# Fitting a helical minibinder to a transcriptional regulator-like protein

A phenylalanine on a target loop lay at the centre of this site, touched by four side chains from the starting binder's first helix. The target was a transcriptional regulator-like domain-containing protein from Pseudomonadota, and the binder was a 66-residue miniprotein. All structures and outcomes described here were predicted by a model, and none was measured in an experiment.

Target sequence: MAYDTLTRDQWAWEFLRRNPEYQRDYRRFMEIWRALEAAYGAPPQRDFLRWKQDPRAYGPLPGDTGLDAPAGELCVVDDDRVLLECWMGAKWGFHKFPLDPARAAPDPDELSWRPSAPPEPRPVDDPLRMDFSFDLALPLPPQLETAKFRLVSRATELRRTGVAAPLTVANQRAHWNVLLRVLDAAAASEALSETDTVLLDEARAMTRRGYLDILRLA

Starting binder: MSAFEREDRIYAHLYKIKDRLREQGRGDLLTNAVIEFVAQELLEKFPDEPIETIRDVLEEYFMGRR

Predicted complex (target, then binder):
């Protein structure tokens, strides 16, 4: 597979599918889903009314206590129960169903990533943070143009002085390839060089939450 | 392709339509015209799927799964 041609959405997937918790969640989900399909059917003949009455149809997965999802993307039934496929989506960043982690570089049309949540604000003294005040009693277009100019000027200065480079898919591809190789070597129990051992923590963080940040890039 | 994979692909495309409509400021309209637009695009994307399957997925989505 030529990873240097992957889209943003495919890069996020290549990290997520290497996460052991995701792999376990997928297996548990599919076991339950198959049992529900056997009992109640699949479209166009699914008995969805009975499906919704089965306790197995709702999250969390047995033994899972984690849910970190943006508000408004949950499939809530009867005020407080979340359908299992929506639980899976909310946990991992899909709209719904988990994709099989064995699938490398799937067609981007098969990836159904949710819109990204707003990023957490950086500390106020962080050089990568910039705050603006707008006066809603004045015309907005000139204020937006000024904010745009100041954002671009500040980002350009930070790039020029080496304080931070903006992350893009294009400028991260080579690094992400190294991280994926480190993950694969670790999963295969291969001995890692000293340099690769340092990278392993970063690579694992990419599989846990960092893949969602990839979805914010250009 | 399994029934799960088929359903997953239909839903994946359904959510791409929904996200596109949301970007256009139309994503929260649940009118018959929007439902018919979504149905027509799904039928065009999945011409080999029975219309009953597309209908069942849309009914599940609009009646109880948001």
């Amino acid at each position: 597979m030529a990873y240097d041609t992957l889209t943003r959405d495919q890069w996020a997937w290549e990290f997520l599918r290497r996460n052991p918790e995701y792999q376990r969640d997928y297996r548990r989900f599919m076991e339950i889903w198959r049992a529900l399909e056997a009992a109640y059917g699949a479209p166009p003949q699914r008995d969805f009314l009975r499906w919704k009455q089965d306790p197995r149809a709702y999250g969390p997965l047995p033994g899972d206590t984690g849910l970190d999802a943006p508000a408004g993307e949950l499939c809530v039934v009867d005020d407080d129960r979340v359908l299992l496929e929506c639980w899976m989506g909310a946990k991992w960043g899909f709209h719904k169903f988990p994709l099989d982690p064995a699938r490398a570089a799937p067609d981007p049309d098969e990836l159904s990533w949710r819109p990204s949540a707003p990023p957490e604000p950086r500390p106020v003294d962080d050089p990568l943070r910039m705050d603006f005040s707008f006066d809603l009693a004045l015309p907005l277009p000139p204020q937006l143009e000024t904010a745009k100019f100041r954002l671009v000027s500040r980002a350009t200065e930070l790039r020029r002085t080496g304080v931070a480079a903006p992350l893009t898919v294009a400028n991260q591809r080579a690094h992400w390839n190294v991280l994926l190789r480190v993950l694969d070597a670790a999963a295969a129990s291969e001995a890692l060089s000293e340099t690769d051992t340092v990278l392993l923590d970063e690579a694992r963080a990419m599989t846990r939450r960092g893949y969602l940040d990839i979805l914010r890039l250009a | 392709m399994s029934a799960f994979e088929r359903e997953d692909r239909i839903y994946a495309h359904l959510y791409k339509i929904k996200d596109r409509l949301r970007e256009q400021g139309r994503g929260d309209l649940l009118t018959n015209a929007v439902i018919e637009f979504v149905a027509q695009e799904l039928l065009e994307k999945f011409p080999d799927e029975p219309i009953e399957t597309i209908r069942d997925v849309l009914e599940e989505y609009f009646m109880g799964r948001r």

Each variant was made from the baseline, the best design up to that point, and compared with it. All mutations were in the binder.

## 1. Phe4→Ile/Tyr11→Val

In helix 1, Phe4 lay against the target's Phe29, Met30, Trp33 and Phe97, and Tyr11 against its Lys96 and Phe97. Replacing both brought a large predicted loss of affinity, and the binder could no longer be placed with confidence. The smaller, branched side chains probably could not cover the same surface as the rings, though their separate effects were unknown.

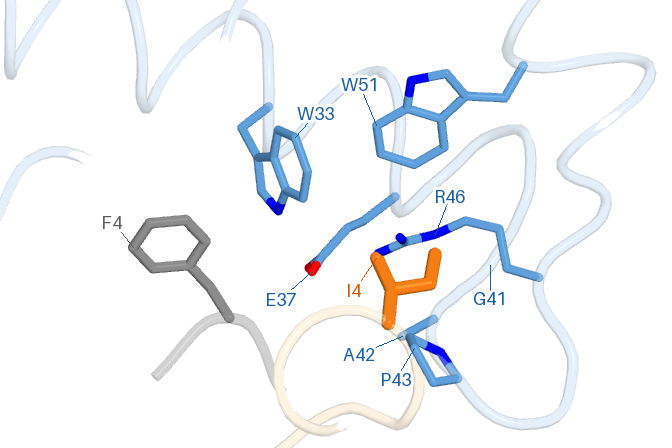
Phe4→Ile overlaid on the baseline pose, with the old side chain in gray, the new one in orange and target residues, including Trp33 and Pro43, in blue. Throughout, dashed lines are the polar contacts of just the one model drawn; only those that persist from model to model count as bonds in the text.

## 2. Tyr11→Glu/Thr53→Trp

Tyr11 rested on target Lys96 and Phe97, while Thr53 in helix 3 only grazed target Pro43 and Pro44. Predicted affinity decreased sharply, and no reliable pose emerged. A carboxylate may have been a poor substitute for a ring beside Phe97, or the bulky tryptophan may have crowded the prolines.

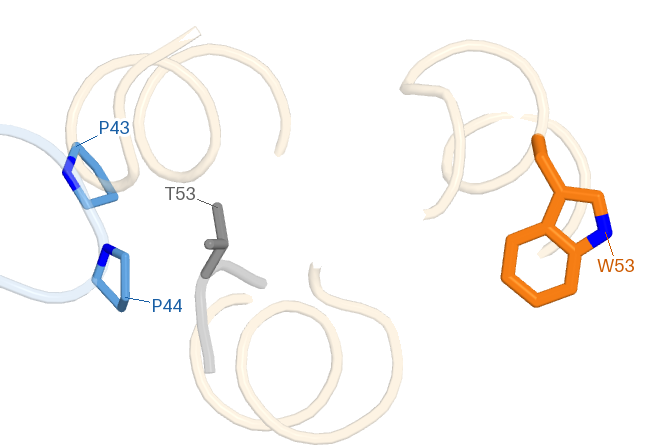
Thr53→Trp overlaid on the baseline pose, beside target Pro43 and Pro44.

## 3. Glu7→Ser

Glu7 in helix 1 touched the target's Pro43 and Phe97 and formed a salt bridge with its Arg46, but also sat near the like charge of its Glu37. This mutation was expected to hurt badly. The binder's placement became uncertain. Serine was probably too short to fill this space, offering neither the packing nor the charge pairing of glutamate.

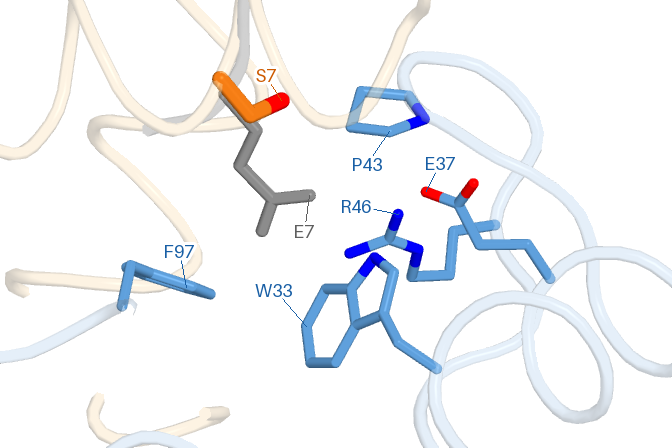
Glu7→Ser among target Trp33, Glu37, Pro43, Arg46 and Phe97.

## 4. Tyr11→Arg/Lys16→Phe

Tyr11 covered target Lys96 and Phe97. Further along helix 1, Lys16 leaned on target Asp109 and hydrogen-bonded to the backbone of target Leu111. The pair was predicted to be very harmful, leaving no dependable pose. Arginine would bring a positive charge near Lys96, and a phenyl ring cannot donate lysine's hydrogen bond, so either could have been responsible.

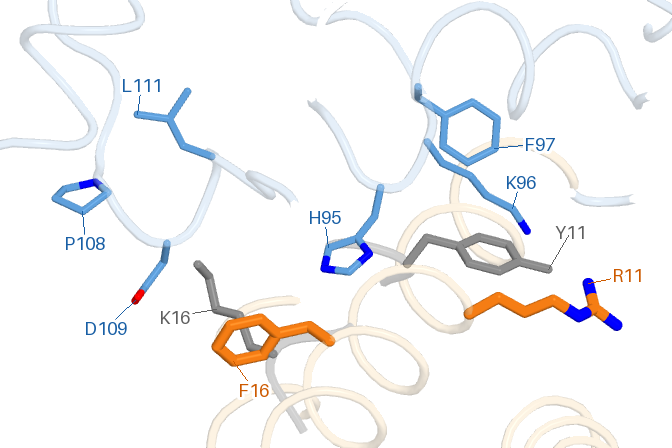
Tyr11→Arg/Lys16→Phe overlaid on the baseline pose, near target Lys96, Phe97, Asp109 and Leu111.

## 5. Tyr15→Phe

Tyr15 in helix 1 sat against the target's His95 and Lys96. Removing its hydroxyl gave a predicted gain, and this variant became the baseline. Phe15 kept both contacts, and binder Lys18 gained a salt bridge with target Glu73. The ring apparently sufficed for packing, and the hydroxyl may have been costly to shield from water.

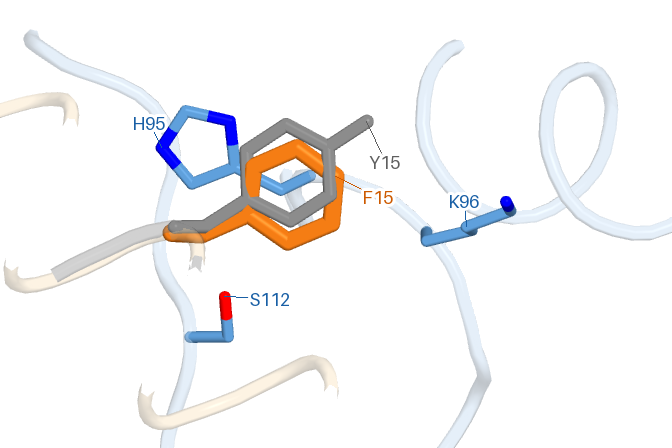
Tyr15→Phe with target His95, Lys96 and Ser112.

## 6. Phe4→Arg/Glu7→Lys

Phe4 occupied the target's hydrophobic patch around Trp33 and Phe97, and Glu7 paired with target Arg46. A large predicted loss followed, with no trustworthy model of the complex. Plausibly, arginine put a charge on a nonpolar surface while lysine turned attraction to Arg46 into repulsion.

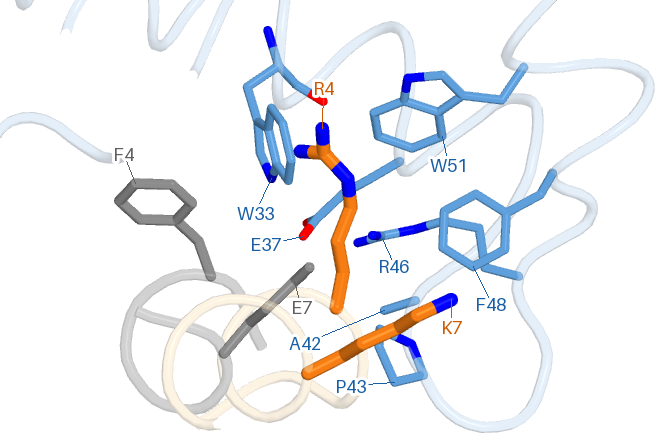
Phe4→Arg/Glu7→Lys overlaid on the baseline pose, near target Trp33, Glu37, Pro43 and Arg46.

## 7. Thr53→Leu

Thr53 made only glancing contact with target Pro43 and Pro44. With leucine there, predicted affinity decreased steeply. Leu53 reached Pro43, but the binder's Asp56 and Val57 both lost contact with that proline. The larger side chain may have held helix 3 away from the loop, gaining its own contact at its neighbours' expense.

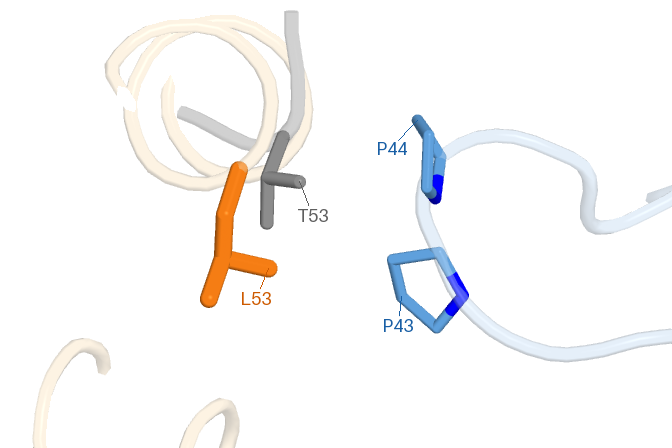
Thr53→Leu next to target Pro43 and Pro44.

## 8. Lys16→Arg

Lys16 touched target Asp109 and donated a hydrogen bond to the backbone of target Leu111. Arginine was predicted to be harmless but no better, so lysine stayed. Arg16 engaged Asp109 through packing, a salt bridge and a backbone hydrogen bond, while the Leu111 bond disappeared. One set of polar contacts seemed to have replaced another of similar worth.

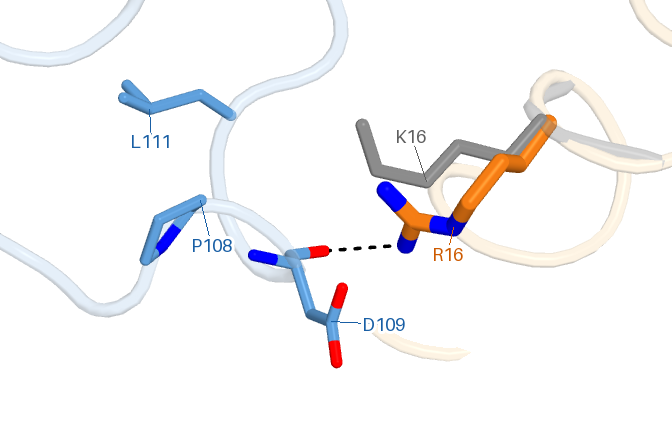
Lys16→Arg with target Pro108, Asp109 and Leu111.

## 9. Asp8→Arg/Lys18→Met

In helix 1, Asp8 touched target Phe97, and Lys18 paired with target Glu73. Predicted affinity increased, and both mutations were carried forward.

Arg8 lay along the target's Phe97 and Leu99 and made a salt bridge and a backbone hydrogen bond with its Glu110, despite the nearby positive charge of target Arg103. Met18 had no lasting target contact. Elsewhere, binder Lys16 gained a hydrogen bond to the backbone of target Pro108, and binder Glu60 lost a salt bridge with target Arg46. Arginine's reach and charge offered the likeliest explanation, but it was not tested alone.

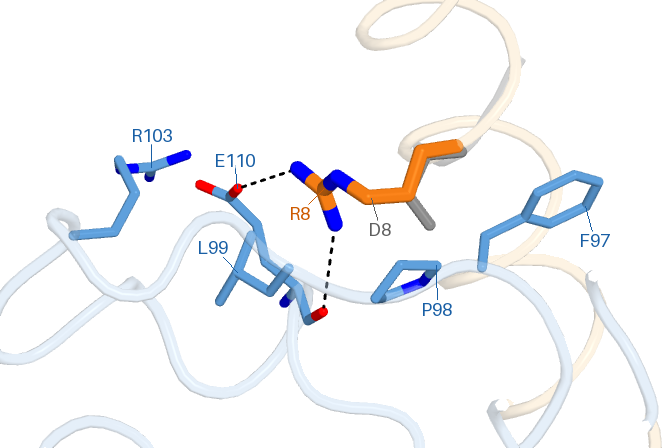
Asp8→Arg among target Phe97, Leu99, Arg103 and Glu110.

## 10. Glu7→Gln/Tyr11→Lys

Both original residues touched target Phe97. Glu7 also met the target's Pro43 and Arg46, and Tyr11 its Lys96. Together the mutations were expected to hurt severely. Gln7 merely brushed Pro43, and Lys11 kept only Phe97. Position 7 had given up its salt bridge and most of its packing, and Lys11 may have been repelled by Lys96. Either could explain the result.

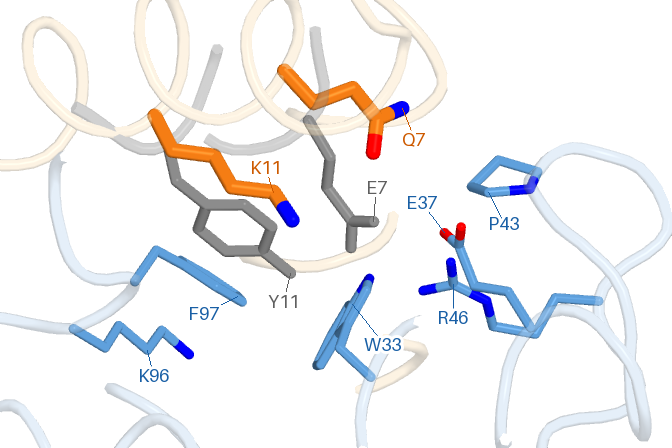
Glu7→Gln/Tyr11→Lys with target Pro43, Arg46, Lys96 and Phe97.

## 11. Phe37→Arg

Phe37 in helix 2 had no consistent contact with the target. Predicted affinity was essentially unchanged, and the baseline stood. Arg37 found no steady partner either, which probably explained why so drastic a change in chemistry mattered so little.

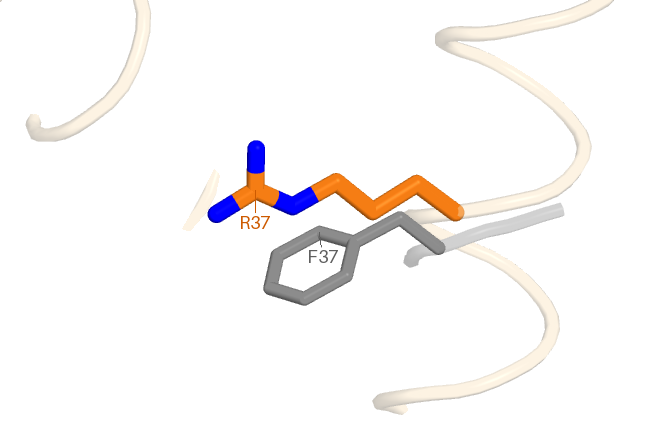
Phe37→Arg, with no target residue close enough to be drawn.

## 12. Arg8→Ile/Glu60→Gln

Arg8 spanned the target's Phe97, Leu99 and Glu110, while Glu60 in helix 3 touched target Phe48 and paired with target Lys52. The predicted loss was large. Ile8 retained only Phe97, and Gln60 only Phe48. Each mutation removed a salt bridge, and the remaining packing apparently could not compensate, though the cost could not be divided between them.

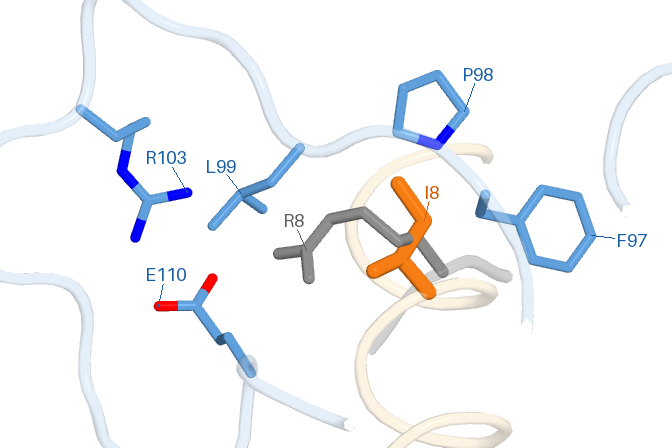
Arg8→Ile near target Phe97, Leu99, Arg103 and Glu110.

## 13. Lys45→Arg

Lys45 in helix 2 formed a salt bridge with target Asp109. The mutation was predicted to be neutral and was not kept. Arg45 held no persistent target contact, suggesting that this particular salt bridge had contributed little.

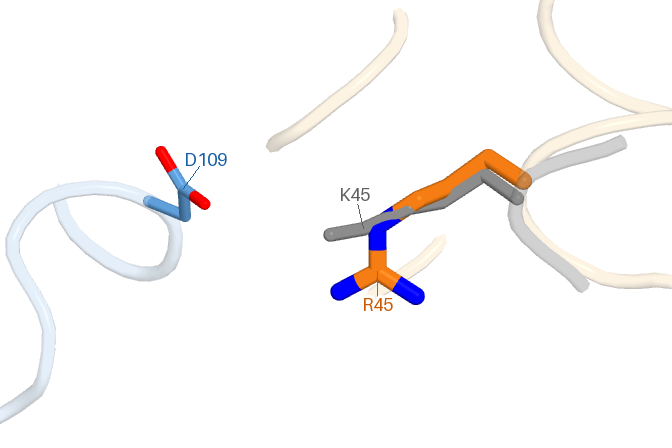
Lys45→Arg with target Asp109.

## 14. Ala12→Arg/Phe15→Gln

In helix 1 of this baseline, Ala12 touched target Glu110, and Phe15 met target Glu73, His95 and Lys96. Predicted affinity decreased greatly. Arg12 contacted the target's Glu110 and Ser112 and hydrogen-bonded to its Asp109 backbone, but Gln15 kept only His95, and binder Asp19 lost its hold on that histidine. Losing the ring may have outweighed the new contacts, or arginine may have been too bulky for alanine's place.

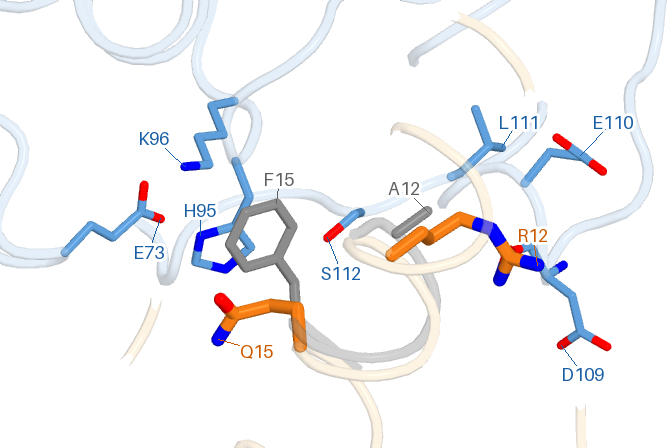
Ala12→Arg/Phe15→Gln with target Glu73, His95, Lys96, Asp109, Glu110 and Ser112.

## 15. Glu7→Met/Glu52→Val

Glu7 rested on target Pro43 and Phe97, paired with the target's Arg46 but close to its Glu37. Glu52 in helix 3 touched target Pro44. This combination was predicted to be helpful and became the baseline.

Met7 kept Pro43 and Phe97 and added target Trp33, whereas Val52 made no regular contact. The pose shifted, bringing binder Glu5, Arg9 and His13 to target Arg103, Glu110 and Asp109, respectively. Methionine probably suited the nonpolar surroundings and relieved repulsion from Glu37, offsetting the lost salt bridge, although valine's contribution was not separated.

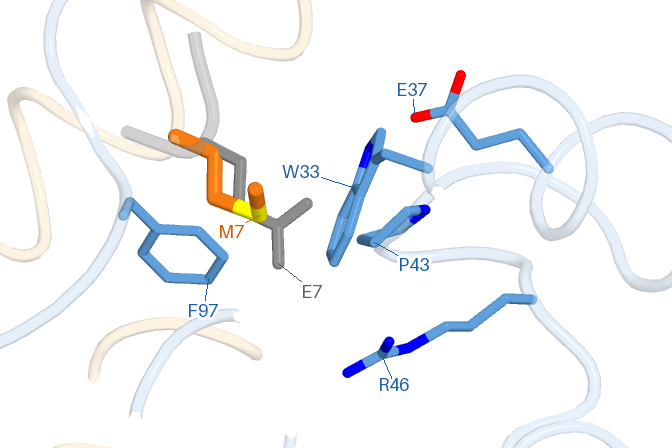
Glu7→Met among target Trp33, Glu37, Pro43, Arg46 and Phe97.

## 16. Glu44→Gln

Binder Glu44 in helix 2 lay against target Pro44. Exchanging its carboxylate for an amide produced a large predicted loss. Gln44 had no stable target contact, and the pose moved: binder Tyr11 left target Lys96, and binder Arg22 and Asn32 lost their polar links to target Glu73, while a few other contacts formed. The contacts did not explain why so modest a change moved the binder.

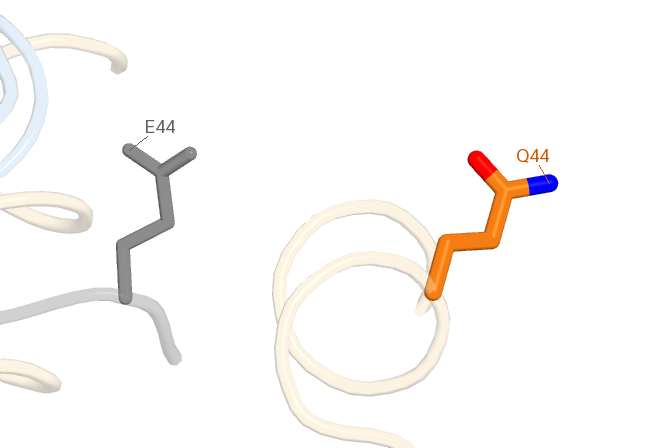
Glu44→Gln, with the baseline binder overlaid on the new pose and no target residue close enough to be drawn.

## The final design and what the target wanted

Variant 15 was the best overall, a large predicted gain over the start. It carried Glu7→Met/Asp8→Arg/Tyr15→Phe/Lys18→Met/Glu52→Val, and its interface was modelled with confidence.

Final binder: MSAFERMRRIYAHLFKIMDRLREQGRGDLLTNAVIEFVAQELLEKFPDEPIVTIRDVLEEYFMGRR

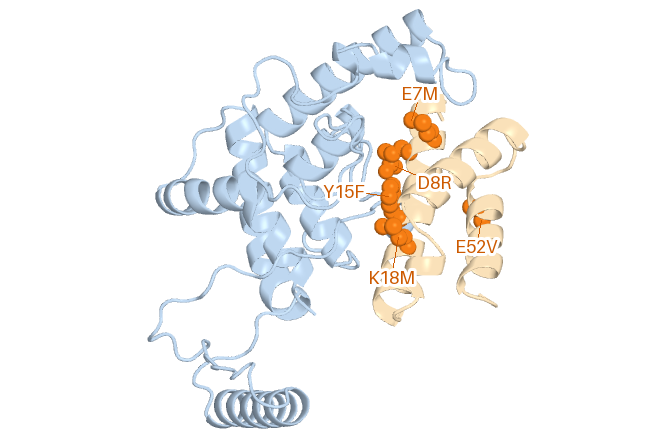
The whole final complex, with the target in pale blue, the binder in pale orange and side chains that differ from the start as orange spheres.

The predictions favored an interface carried by helix 1, with binder positions 4, 7, 8 and 11 gathered around target Phe97. The preferred set was aromatic rings at 4 and 11, a long nonpolar methionine at 7, and an arginine at 8 reaching target Glu110, though most of this evidence came from paired mutations. Further along, they favored phenylalanine at 15 against target His95 and Lys96, and accepted lysine or arginine at 16 beside target Asp109.

Near target Pro43 and Pro44, the predictions favored keeping the binder's Glu44 and small Thr53, while binder positions 37 and 45 tolerated arginine without benefit. They disfavored serine at 7, added bulk at 53, and variants that exchanged the rings at 4, 11 or 15 for smaller, polar or charged side chains.